A serine at the start of a helix, the conserved attachment point for the phosphopantetheine arm, marks one end of this site on acyl carrier protein from Alphaproteobacteria. Beyond it lies a hydrophobic strip bordered by acidic side chains, faced by two helices of a 66-residue minibinder.

Target sequence: MSVSEDTFNTLCQLLEPFNTAKIALKPDTDISADLNIDSVTVMDFVMEVEDRFNIDIPLNVLSETRSLGDLVKVVDARLAKV

Starting binder: NPPLMRALREALELFLSRIRFAREQLEGSYLSGKISAEEARRRFDEMARKIRANHERRLARIAAAQ

A model of the two together, with the target as the first chain:
């Protein structure tokens, strides 16, 4: 199983508390718009991601991240620098 | 130690930017009528605690790398 698939599955697990409508999470899912959560709540989720993967995600990088697939790429890139 | 000082500076900048971001977004939600002033304050206090805890964990990681 590739690292990207493990990252995606983990992000989905971390995002589950925010997915109250229980939509199917896909790489093209817009984290804020499709889950109807505001930017402060997205930041809360991202901090959980940082803690789980032991990485840092700067706000400027986060501001350019819209979809769950975009976030997978960010996480994988940060993990590769370790 | 320039690498340590750079890491500490970057950590501080991230912490402060997240505090500012949370304050600005919640103030905007209050001013647009989406939430009450009390709810904005409550959410900010909760987020500030989380941002600080995340920051403290980051500082610990930086210290352990020394």
């Amino acid at each position: 199983m590739s690292v990207s698939e493990d990252t995606f599955n983990t992000l989905c697990q971390l995002l589950e508390p925010f997915n109250t409508a229980k939509i199917a999470l896909k790489p093209d899912t817009d984290i804020s718009a499709d889950l109807n959560i505001d930017s402060v709540t997205v930041m809360d989720f991202v901090m959980e991601v940082e803690d789980r993967f032991n990485i840092d995600i700067p706000l400027n990088v986060l501001s350019e991240t819209r979809s769950l697939g975009d976030l997978v790429k960010v996480v994988d890139a940060r993990l590769a620098k370790v | 130690n320039p690498p340590l000082m750079r890491a500490l500076r970057e950590a501080l900048e991230l912490f402060l930017s997240r505090i500012r971001f949370a304050r600005e977004q919640l103030e905007g939600s209050y001013l647009s009528g989406k939430i009450s002033a009390e709810e904005a304050r409550r959410r900010f206090d909760e987020m500030a605690r989380k941002i600080r805890a995340n920051h403290e964990r980051r500082l610990a990681r930086i210290a352990a790398a020394q």

All structures and binding outcomes here are computed, and none has been tested experimentally. Each variant is built on the incumbent, the best design so far, and compared with it.

## Variant 1

Is L14T+A22R predicted to improve on the incumbent?

Prediction: No, it is a large step backward. Binder Leu14 and Ala22 only graze the target, yet the variant cannot be placed with confidence. A long, charged arginine may fit poorly beside target Val40 and Met43, though either edit could be responsible.

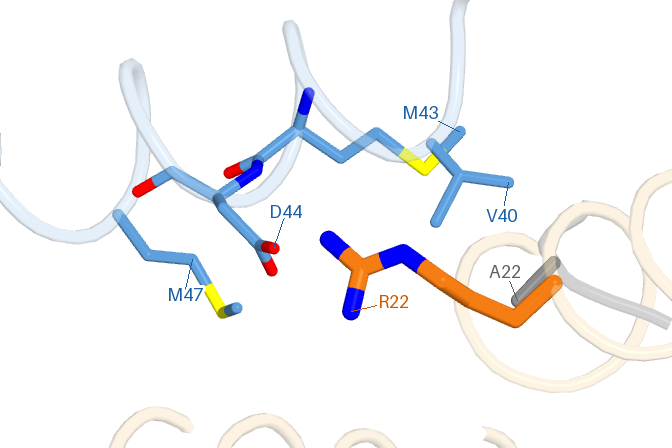
A22R near target Val40, Met43, Asp44 and Met47, with the old side chain gray, the new one orange and target residues blue. Each close-up shows one of several predicted models, with close polar atoms joined by dashes; the text counts only contacts that most of the models share.

## Variant 2

In what direction, if any, would M47A+R58M move binding?

Prediction: Sharply downward. Binder Met47 rests against target Val40 and Asp44, whereas alanine scarcely reaches Val40. Binder Met58 still meets target Asp56 but lacks arginine's salt bridges to it and Glu50. Both losses plausibly contribute.

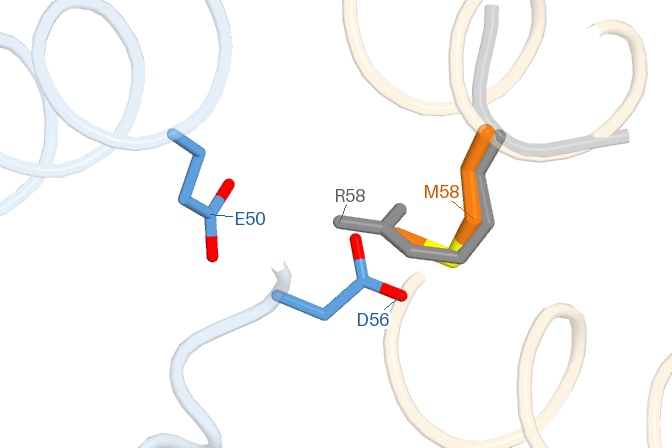
R58M beside target Glu50 and Asp56.

## Variant 3

After R43K+M47S, does binding go down?

Prediction: Yes, it goes down. Binder Arg43 pairs with target Asp38 and hydrogen-bonds to Thr41, while the shorter lysine holds neither despite its charge. Binder Ser47 only brushes the surface that methionine covers, so reach may matter at both positions.

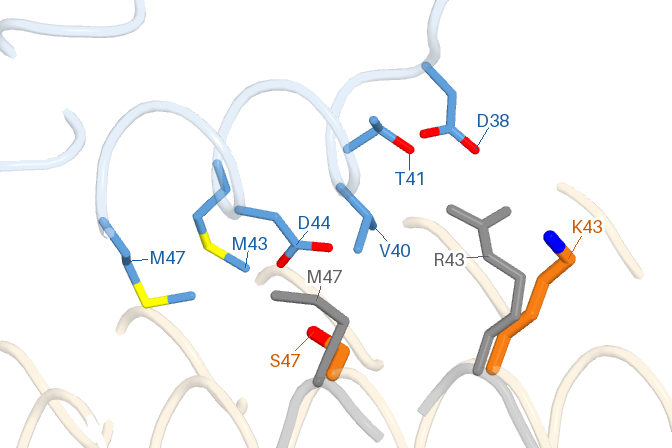
R43K+M47S with target Asp38, Val40, Thr41 and Asp44.

## Variant 4

Is binding better after R18E+N54Q, or not?

Prediction: It is far worse. Binder Glu18 gives up arginine's salt bridge to target Glu50, and binder Gln54 keeps a hydrogen bond to Glu50 but loses target Met47 and Asp51. The pose shifts, perhaps because the added negative charge suits this acidic surface poorly.

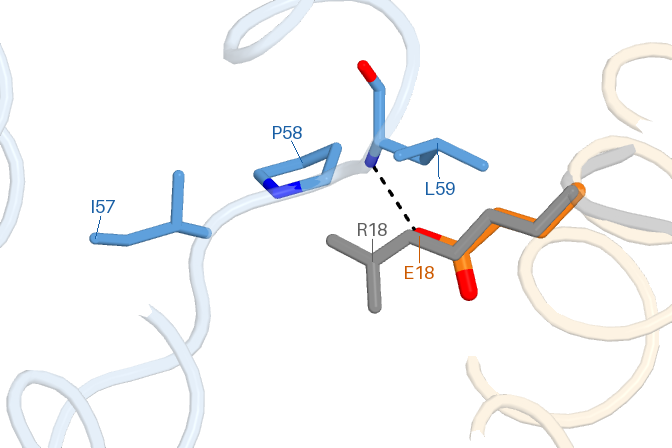
R18E near target Ile57, Pro58 and Leu59, with the old binder laid onto the new pose.

## Variant 5

Would R18H+R61Y be an improvement on the incumbent?

Prediction: No, it is roughly equal. Binder His18 retains packing against target Met43 and Leu59, and binder Tyr61 against target Asn54, but both arginines' salt bridges and hydrogen bonds disappear. New contacts elsewhere, including binder Phe21 with target Leu59, may compensate.

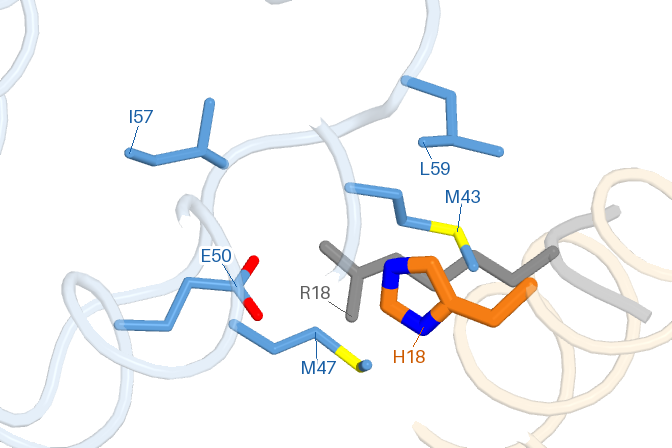
R18H among target Met43, Glu50, Ile57 and Leu59.

## Variant 6

Which way, if at all, would F21N+I51Y shift binding?

Prediction: Steeply downward. Binder Phe21 and Ile51 both lean on target Met43, and no reliable pose emerges once they are replaced. Asparagine probably removes hydrophobic cover, while tyrosine may be too bulky for isoleucine's space.

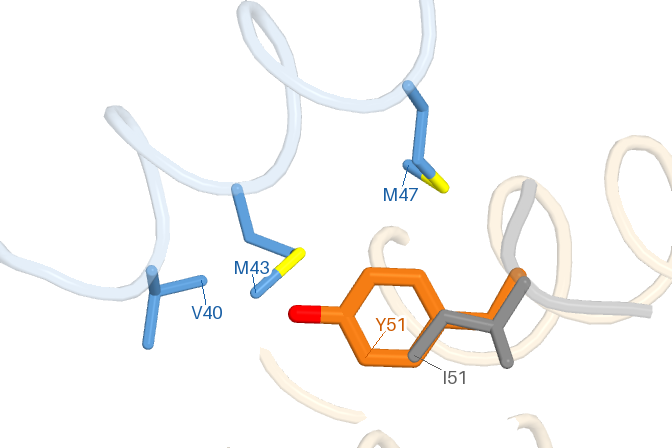
I51Y beside target Val40, Met43 and Met47.

## Variant 7

Does binding fall with M47L+R61K?

Prediction: No, it stays about level. Binder Leu47 preserves the contacts with target Val40 and Asp44 and adds Met43, suggesting that another sizeable hydrophobic residue can serve here. Binder Lys61 hydrogen-bonds to the backbone of target Asn54 but drops the salt bridge to Asp56.

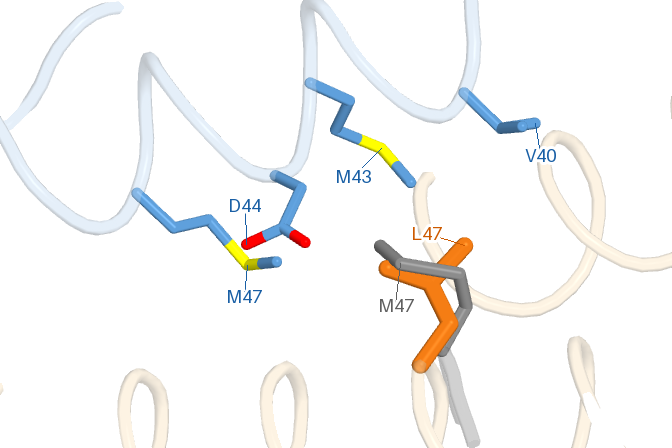
M47L with target Val40, Met43, Asp44 and Met47.

## Variant 8

Does R43M+R57K make binding better, or not?

Prediction: It makes it worse. Binder Lys57 reproduces arginine's packing and salt bridge with target Asp51, whereas binder Met43 loses the links to target Asp38 and Thr41. That makes R43M the likelier cause, consistent with variant 3.

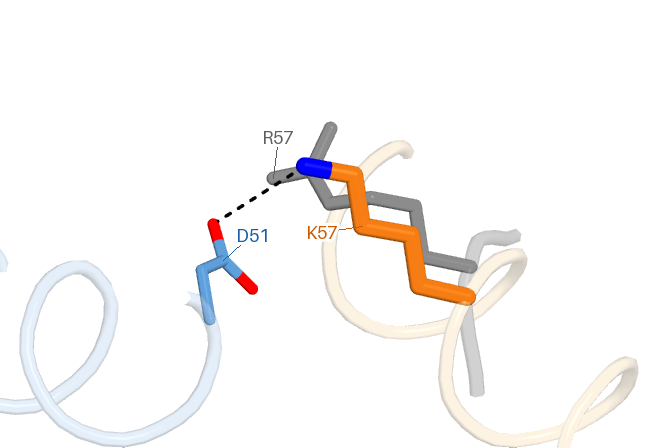
R57K beside target Asp51.

## Variant 9

Is Q25M+K50Y expected to improve on the incumbent?

Prediction: No, it is a major setback. Binder Gln25 hydrogen-bonds to target Ser39, and binder Lys50 forms a salt bridge with target Asp44. The replacements lack the chemistry to reproduce these links, which may explain why the model finds no convincing arrangement.

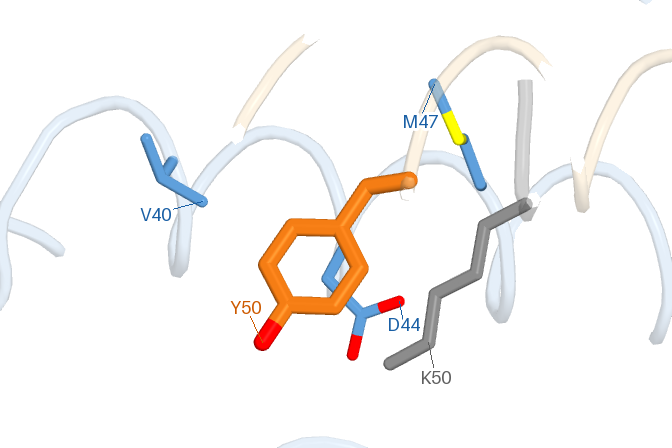
K50Y near target Val40, Asp44 and Met47.

## Variant 10

In what direction, if any, would R18L+I51L take binding?

Prediction: Far downward. Both leucines maintain the hydrophobic contacts, but binder Leu18 cannot bond to target Glu50 or the Ile57 backbone. Variant 5 tolerates those losses, so they are an incomplete explanation. Hydrogen bonds lost elsewhere, to target Ser39 and Asp51, or the changed shape at binder position 51 may add to the cost.

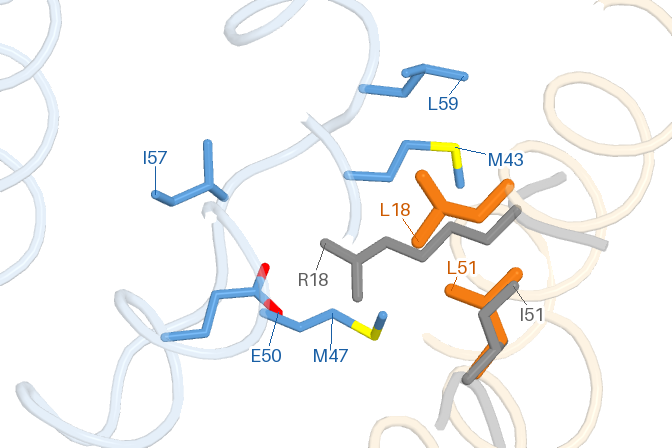
R18L+I51L among target Met43, Met47, Glu50, Ile57 and Leu59.

## Variant 11

After F21I+K50E, does binding drop?

Prediction: Yes, it drops greatly. No dependable pose remains. The binder loses the aromatic ring lying against target Ser39 and Met43, and glutamate probably repels target Asp44 where lysine attracts it. The starting design is still the incumbent.

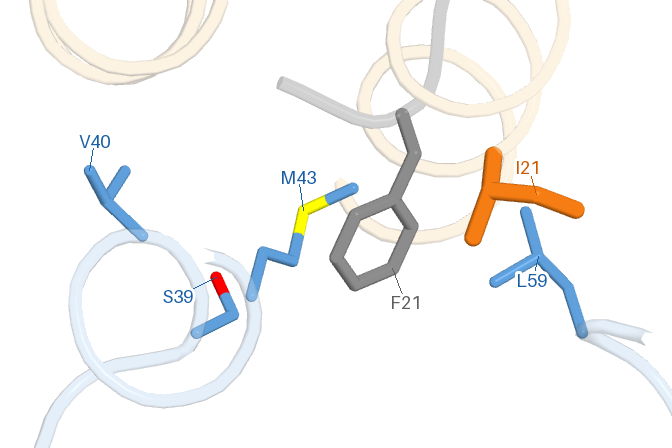
F21I near target Ser39, Val40, Met43 and Leu59.

## Variant 12

Is binding better with N1S+N54H, or not?

Prediction: Better, yes. Binder His54 keeps asparagine's contact with target Met47 and its hydrogen bonds to Glu50 and Asp51, and adds packing against Glu50. Binder position 1 has no lasting contact before or after, so the polar ring is the likelier contributor, though it is not tested alone. Packing also grows elsewhere, while two salt bridges disappear. Both edits carry forward.

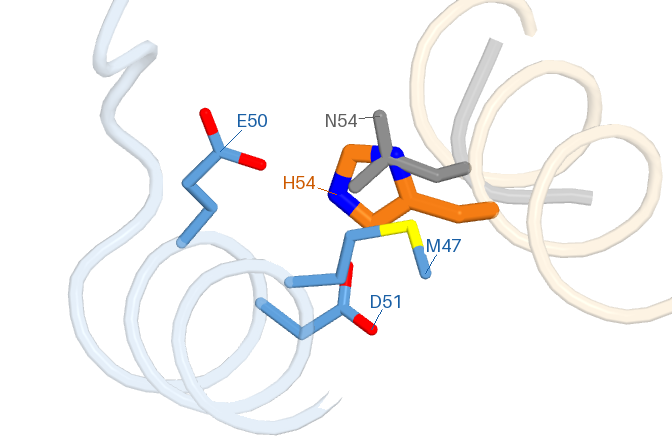
N54H with target Met47, Glu50 and Asp51.

## Variant 13

Does R18Y+R58V improve on the incumbent?

Prediction: No, it is a long step backward. Binder Tyr18 keeps the hydrophobic contacts, but trades the salt bridge with target Glu50 for a hydrogen bond and releases the Ile57 backbone. Binder Val58 hardly reaches target Asp56, arginine's charged partner. Removing two positive charges from this acidic region is probably costly.

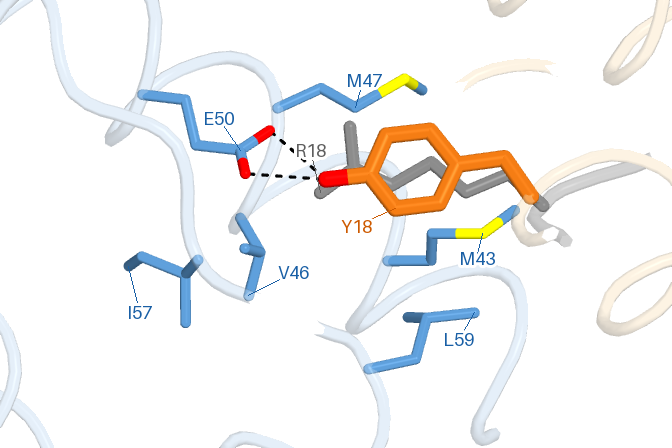
R18Y among target Met43, Met47, Glu50, Ile57 and Leu59.

## Variant 14

Where, if anywhere, would M47A+H54D move binding?

Prediction: Strongly downward. Binder Ala47 again gives up most of methionine's packing. Binder Asp54 loses histidine's hydrogen bonds and puts a negative charge close to target Glu50. Lost packing and repulsion seem to outweigh two salt bridges regained elsewhere.

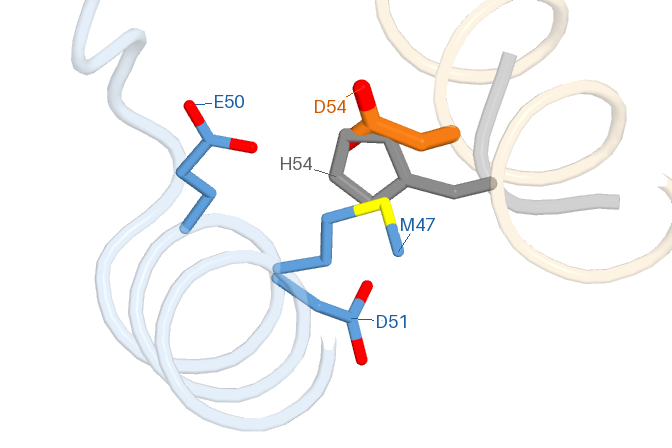
H54D beside target Met47, Glu50 and Asp51.

## Variant 15

Does binding decline after L14R+R18K?

Prediction: No, it goes up instead. Binder Arg14 adds a salt bridge to target Asp56, which leucine merely lies against. Binder Lys18 retains target Met43, Met47 and the Glu50 salt bridge, while letting go of Ile57 and Leu59. The extra charge pair may explain the gain, but neither edit is isolated. Both carry forward.

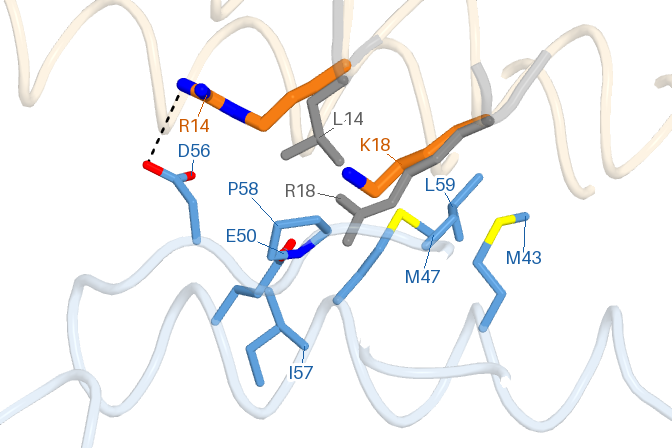
L14R+R18K with target Met43, Met47, Glu50 and Asp56.

## Variant 16

Is binding stronger after H54R+R58Y, or not?

Prediction: It is weaker. Binder Arg54 forms salt bridges with target Glu50 and Asp51, but binder Tyr58 loses all of arginine's contacts with target Asn54, Ile55 and Asp56. Packing around target Met43 also thins. The new charge pairs apparently fail to cover these losses.

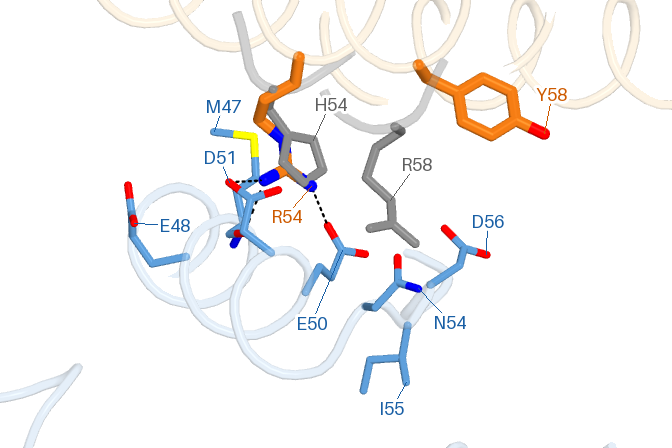
H54R+R58Y near target Glu50, Asp51, Asn54, Ile55 and Asp56.

## What this target wants

The best design carries N1S+L14R+R18K+N54H. It is predicted to bind far better than the starting design, with a confidently modeled interface.

Final binder: SPPLMRALREALERFLSKIRFAREQLEGSYLSGKISAEEARRRFDEMARKIRAHHERRLARIAAAQ

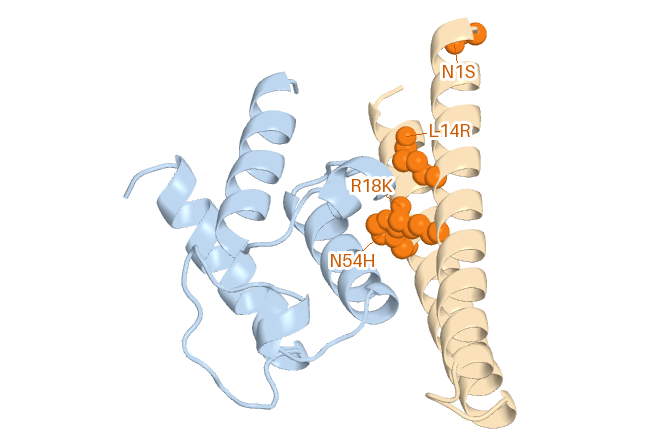
The whole final complex, with the target pale blue, the binder pale orange and side chains that differ from the start as orange spheres.

The predictions favor hydrophobic cover over target Val40, Met43, Met47 and Leu59. The binder supplies it through aromatic Phe21, Leu26, branched Ile51 and Met47, where leucine also appears acceptable.

Around that core, they favor long, positive binder side chains matched to target acids: Arg14 and Arg58 to Asp56, Lys18 to Glu50, Arg43 to Asp38, Lys50 to Asp44, and Arg57 to Asp51. Binder Gln25 adds a hydrogen bond to target Ser39, and binder His54 combines packing with hydrogen bonds to target Glu50 and Asp51. Binder position 61 looks more permissive.

The predictions disfavor acidic residues at binder positions 18, 50 and 54, small residues at 47, and replacing Phe21, Arg43, Ile51 or Arg58. Because every variant carries two edits, each of these single-position preferences remains an inference.